Designing a minibinder against a tRNA methyltransferase domain

The target is the tRNA (guanine-N(1)-)-methyltransferase C-terminal domain-containing protein from Pseudobdellovibrionaceae.

Target sequence: MAAVPRLALGLVHFPILDREKKVVATNITNFDIHDIARAATVYGVERYYLIHPMKEQLMFVDRILDHWRTGQGSKFNPFRRTALKDVFTATSLDEAKKDWGADCFTVATHARPVPGTTFYSCSELKSEIRKPTAKPCFLLFGTGFGMTEEYMQGCDGVLESIRGAPPNDYRHLSVRSAVSIYLDRIMGPW

Starting binder: MSEEDEEYLLRVQDDFYRKVRKVYEGKDNESPEAVEKKIDKLFDELFKIMDKVMKKNDDDDEQ

All structures and binding effects here are computed, and only experiments could confirm them.

The first design makes two replacements in the binder, E6→K/L46→D. E6 rests on the target's F31 and forms a salt bridge with its R176, while L46 lies against its F60. The pair is predicted to diminish binding, and no reliable bound structure emerges. Putting a charge beside an aromatic ring is probably costly, though the charge reversal at position 6 may contribute.

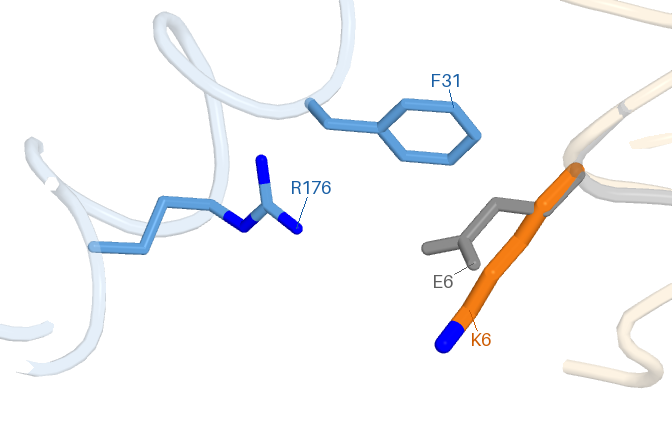
E6→K near the target's F31 and R176, with the old side chain gray, the new one orange and target residues blue. Dashes in these pictures mark polar contacts in a single prediction; the text goes by what most predictions agree on, which may be fewer bonds.

Next comes M1→V/F16→I, where M1 touches the target's F31 and F16 meets its F60. Predicted binding is essentially unchanged. V1 still reaches F31, while I16 loses steady contact with the target. Other binder residues surround F60, which may make this one dispensable.

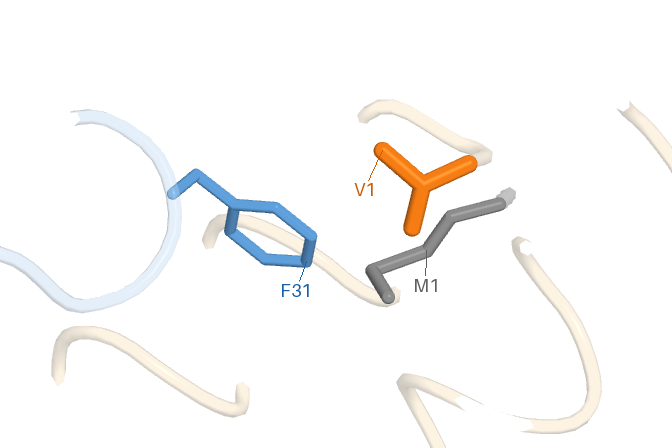
M1→V beside the target's F31.

D40→Q/D58→E alters two acids on the second helix. D40 pairs with the target's R63, and D58 with its R80 and N77. The computed effect is neutral, so the starting binder remains the running best. Q40 hydrogen-bonds to R63 and E58 loses its partners, but the binder's E36 picks up a salt bridge to R63, perhaps compensating.

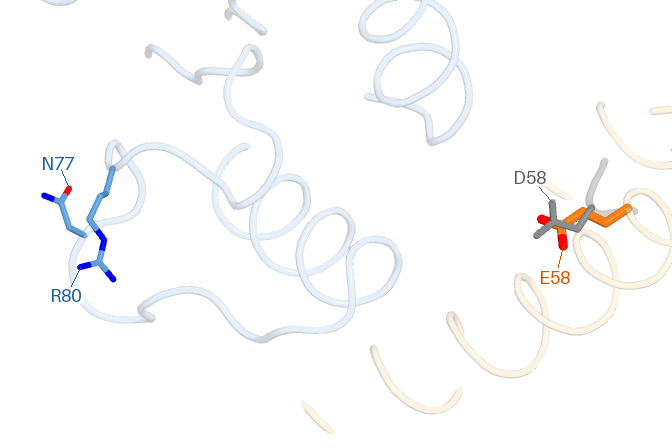
D58→E with the target's N77 and R80.

In Y24→L/K48→A/D59→K/D60→E, only Y24 starts with a steady target contact, to E56. Binding is predicted to hold level. L24 just grazes E56 and the other three stay free of the target, suggesting that these positions contribute little.

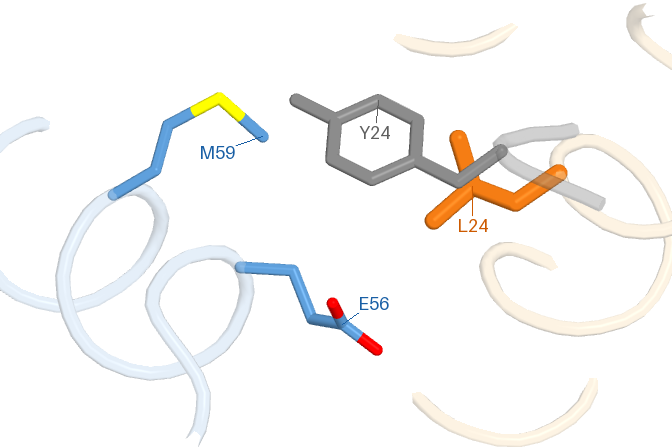
Y24→L near the target's E56 and M59.

E6→K/F43→D combines the earlier charge reversal with a replacement at F43, which nestles among the target's M59, F60 and R63. This is predicted to diminish binding, and the model cannot place the binder with confidence. Aspartate is a poor substitute for a ring on a greasy surface, although its effect cannot be separated from that of K6.

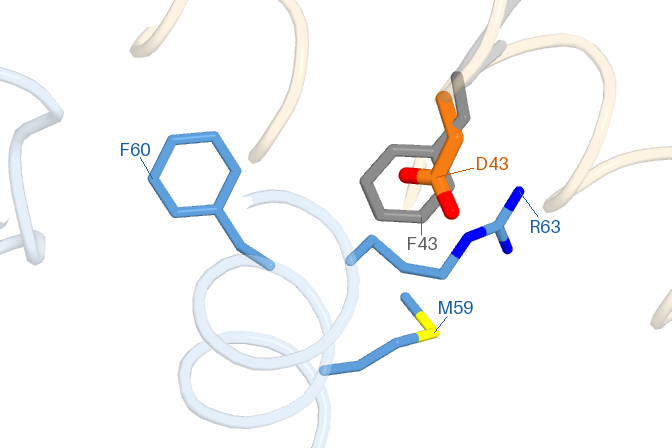
F43→D, laid onto the earlier design's pose, with the target's M59, F60 and R63.

The next design is Y17→F/K55→I. Y17 lies against the target's N27, I28, Q57 and F60, hydrogen-bonding to Q57 and the I28 backbone, while K55 only brushes its F76. Together they are predicted to boost binding greatly, and this becomes the running best. F17 gives up the hydrogen bonds but stays against N27, Q57 and F60, and I55 settles onto F76. The new hydrophobic contact may explain the gain, or the site may prefer a ring with no hydroxyl to bury. Neither replacement is tested alone.

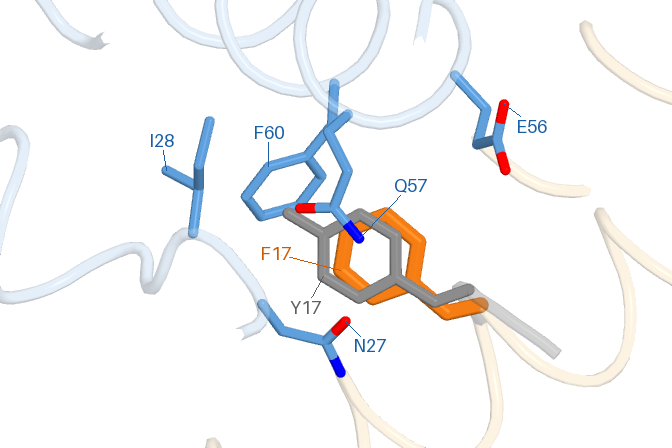
Y17→F among the target's N27, I28, E56, Q57 and F60.

Building on that comes M1→I/D40→N/D51→Y/M54→Q. On the target, M1 touches F31, D40 pairs with R63, D51 hydrogen-bonds to H67 and meets F76, and M54 lies against H34 and W68. The set is predicted to diminish binding sharply. I1 keeps its contact, N40 retains only a hydrogen bond, and Y51 leans on H67 and F76 without one. Q54 leaves H34 and hydrogen-bonds to R80. A polar amide beside W68 is a plausible cost, as is the binder's looser hold on F60, which F16 and M50 no longer touch.

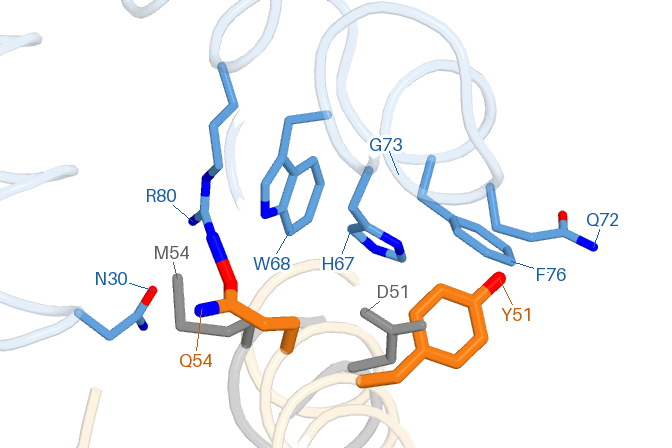
M54→Q/D51→Y with target residues including H67, W68, F76 and R80.

Q13→M/F43→L/F47→Y/D58→N spans both helices. Q13 hydrogen-bonds to the target backbone at I28 and N30. F43 and F47 cover the target's M59, F60, R63, I64 and H67, and D58 holds its N77 and R80. The changes are predicted to diminish binding severely, leaving no dependable pose. Methionine cannot reproduce glutamine's hydrogen bonds, and both rings are altered at once, so there are several possible causes.

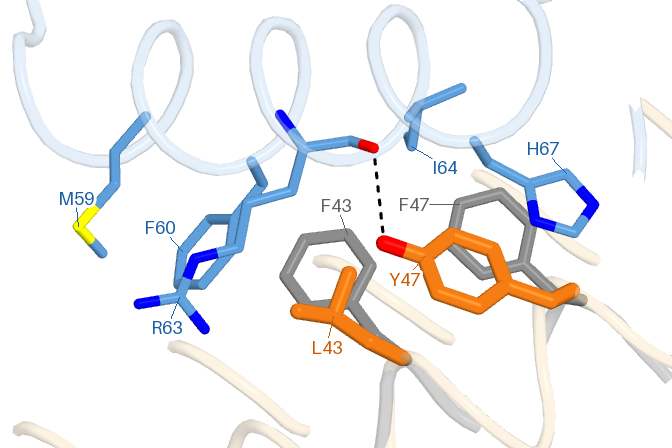
F47→Y/F43→L with the target's M59, F60, R63, I64 and H67.

F16→V/F17→L/F43→W/D51→Q replaces three rings that touch the target's F60, plus the acid that bonds to its H67. Here the model predicts greatly diminished binding and finds no convincing complex. Shrinking two side chains while enlarging another probably spoils the fit around F60. Position 16 has already accepted isoleucine, so suspicion falls more on the others.

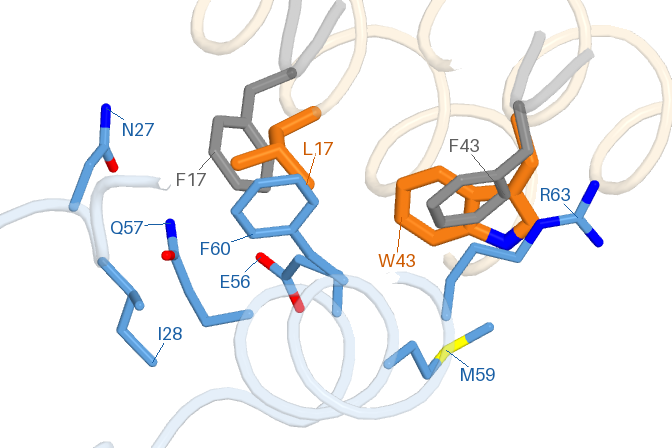
F43→W/F17→L with target residues including N27, Q57, M59, F60 and R63.

At the binder's C-terminal end, D59→K/D60→E/D61→E/E62→Q changes three aspartates with no steady target contact and a glutamate that touches the target's F79. This is predicted to boost binding, and all four carry forward in the new running best. E61 forms a salt bridge with the target's R38, while Q62 lets go of F79. The longer reach of E61 is a likely reason, since the replacements at 59 and 60 also appeared in an earlier neutral design.

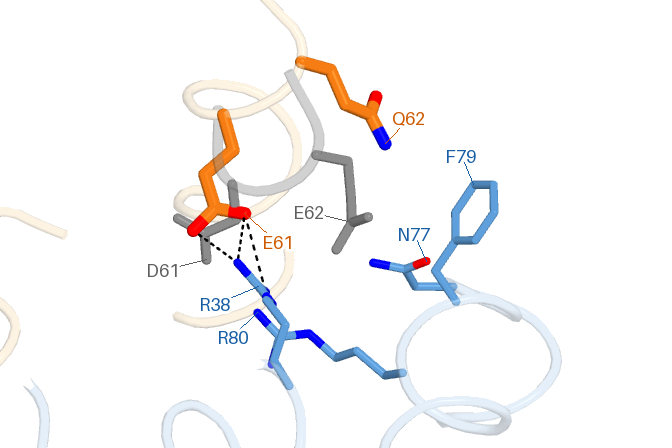
D61→E/E62→Q near the target's R38, N77, F79 and R80.

Q13→V/M54→T shortens two side chains. Q13 bonds to the target backbone and touches F60, and M54 now reaches the target's H34, W68 and R80. The pair is predicted to diminish binding by a large margin. V13 keeps F60 but loses the hydrogen bonds, and T54 no longer reaches H34. Both residues also branch close to the backbone, which tends to suit helices poorly.

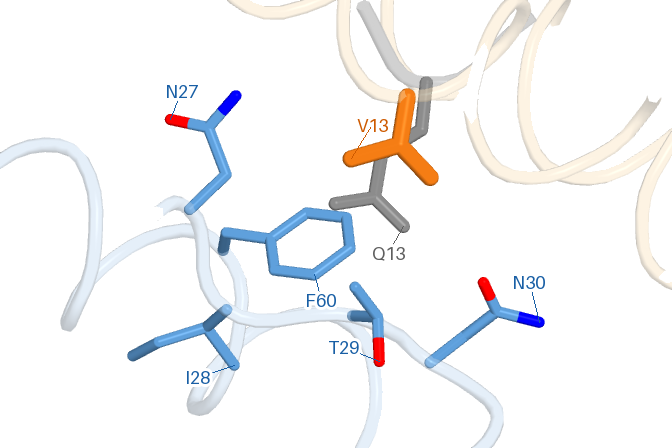
Q13→V with the target's N27, I28, T29, N30 and F60.

Q13→R/D14→Y/E36→N/D40→N revisits that glutamine along with three acids. D14 hydrogen-bonds to the target's N27, E36 skims its R63, and D40 pairs with the same arginine. Predicted binding is strongly diminished. R13 bonds to the I28 backbone but not to N30, Y14 and N36 make no steady contact, and N40 hardly reaches R63. Contacts along the start of the first helix also rearrange, suggesting that the lost polar links help position it.

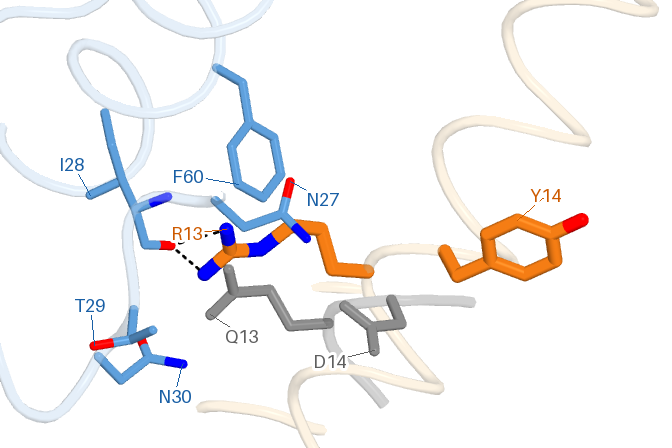
Q13→R/D14→Y with the target's N27, I28, T29, N30 and F60.

D15→E/G26→N changes two first-helix residues with no lasting target contact. The prediction is for no appreciable change. Neither new side chain engages the target, which probably explains the tolerance, and the running best stands.

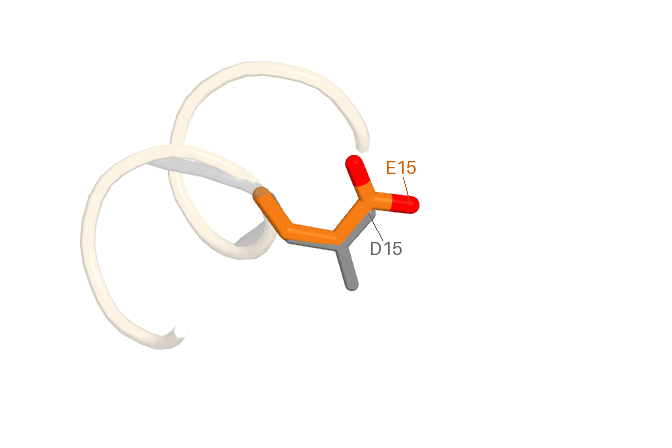
D15→E, with no target residue close enough to draw.

In D5→M/I39→A, D5 has no steady partner, while I39 rests on the target's M59. The design is predicted to diminish binding substantially. Neither new residue holds a target contact, and the binder's F16 slips off F60. Losing the bulk of isoleucine is the likelier cause, as it may support the neighbouring hydrophobic contacts, though M5 is not ruled out.

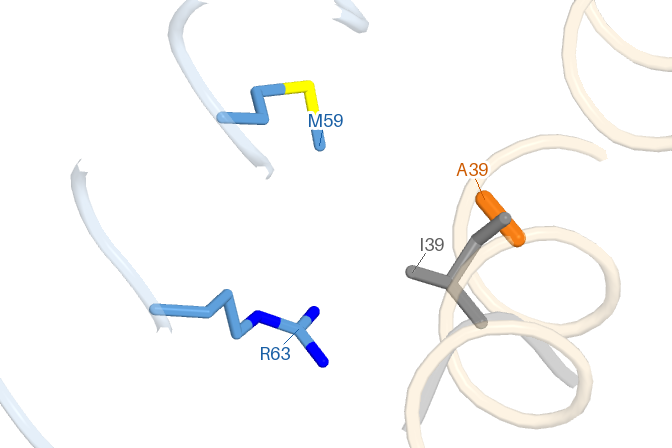
I39→A near the target's M59 and R63.

E6→R/M50→F alters the partner of the target's F31 and R176, together with a methionine lying against its N30 and F60. Computed binding stays about the same. F50 keeps both contacts, and R6 still touches F31 despite sitting near the like-charged R176. Unless F50 offsets a loss, that salt bridge seems optional, which points toward D46 and D43 in the earlier designs containing K6.

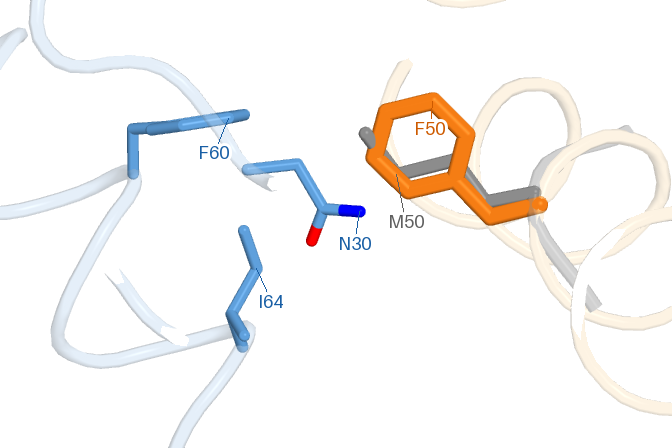
M50→F with the target's N30, F60 and I64.

E6→Q/F43→S neutralizes the same glutamate and removes the ring that sits among the target's M59, F60 and R63. These replacements are predicted to diminish binding. Q6 keeps F31 and hydrogen-bonds to R176, while S43 bonds to R63 but abandons M59 and F60. One hydrogen bond probably cannot make up for that much hydrophobic surface.

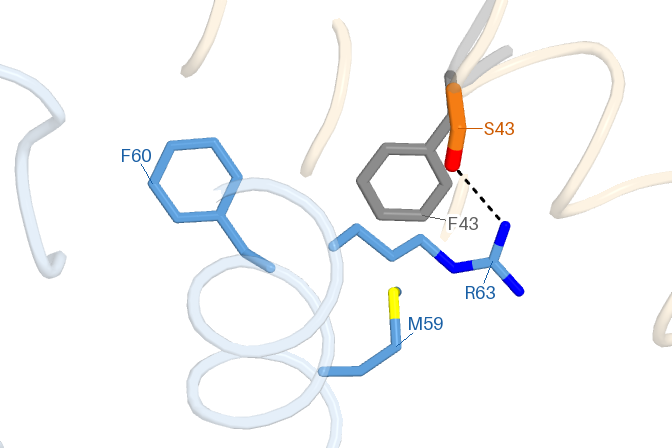
F43→S with the target's M59, F60 and R63.

The best design overall carries Y17→F/K55→I/D59→K/D60→E/D61→E/E62→Q, and it is predicted to bind far better than the start.

Final binder: MSEEDEEYLLRVQDDFFRKVRKVYEGKDNESPEAVEKKIDKLFDELFKIMDKVMIKNDKEEQQ

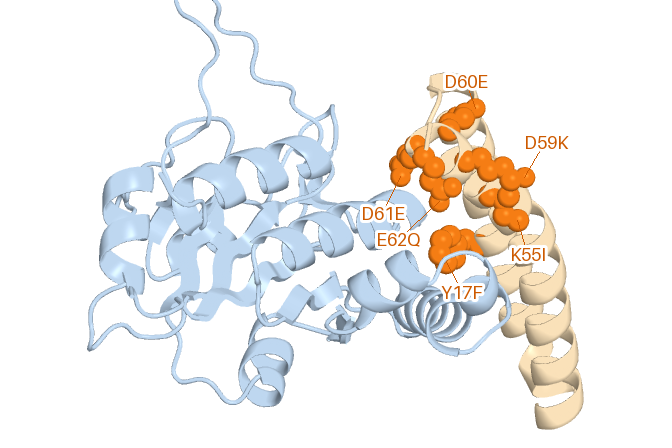
The final complex, with the target pale blue, the binder pale orange and side chains that differ from the start as orange spheres.

The predictions favor a binder that covers the target's M59, F60 and I64 with hydrophobic side chains: phenylalanine at binder positions 17, 43 and 47, isoleucine at 39, leucine at 46, and methionine or phenylalanine at 50. Farther along, they favor M54 against the target's H34 and W68, and I55 against its F76. The preferred polar contacts are Q13 to the target backbone at I28 and N30, and E61 to its R38. Binder positions 1, 6, 16, 24 and 58 look more forgiving.

They disfavor small or charged residues in the hydrophobic patch, polar residues at 54, and replacing Q13. Since every design changes several residues at once, these preferences are inferences about individual positions.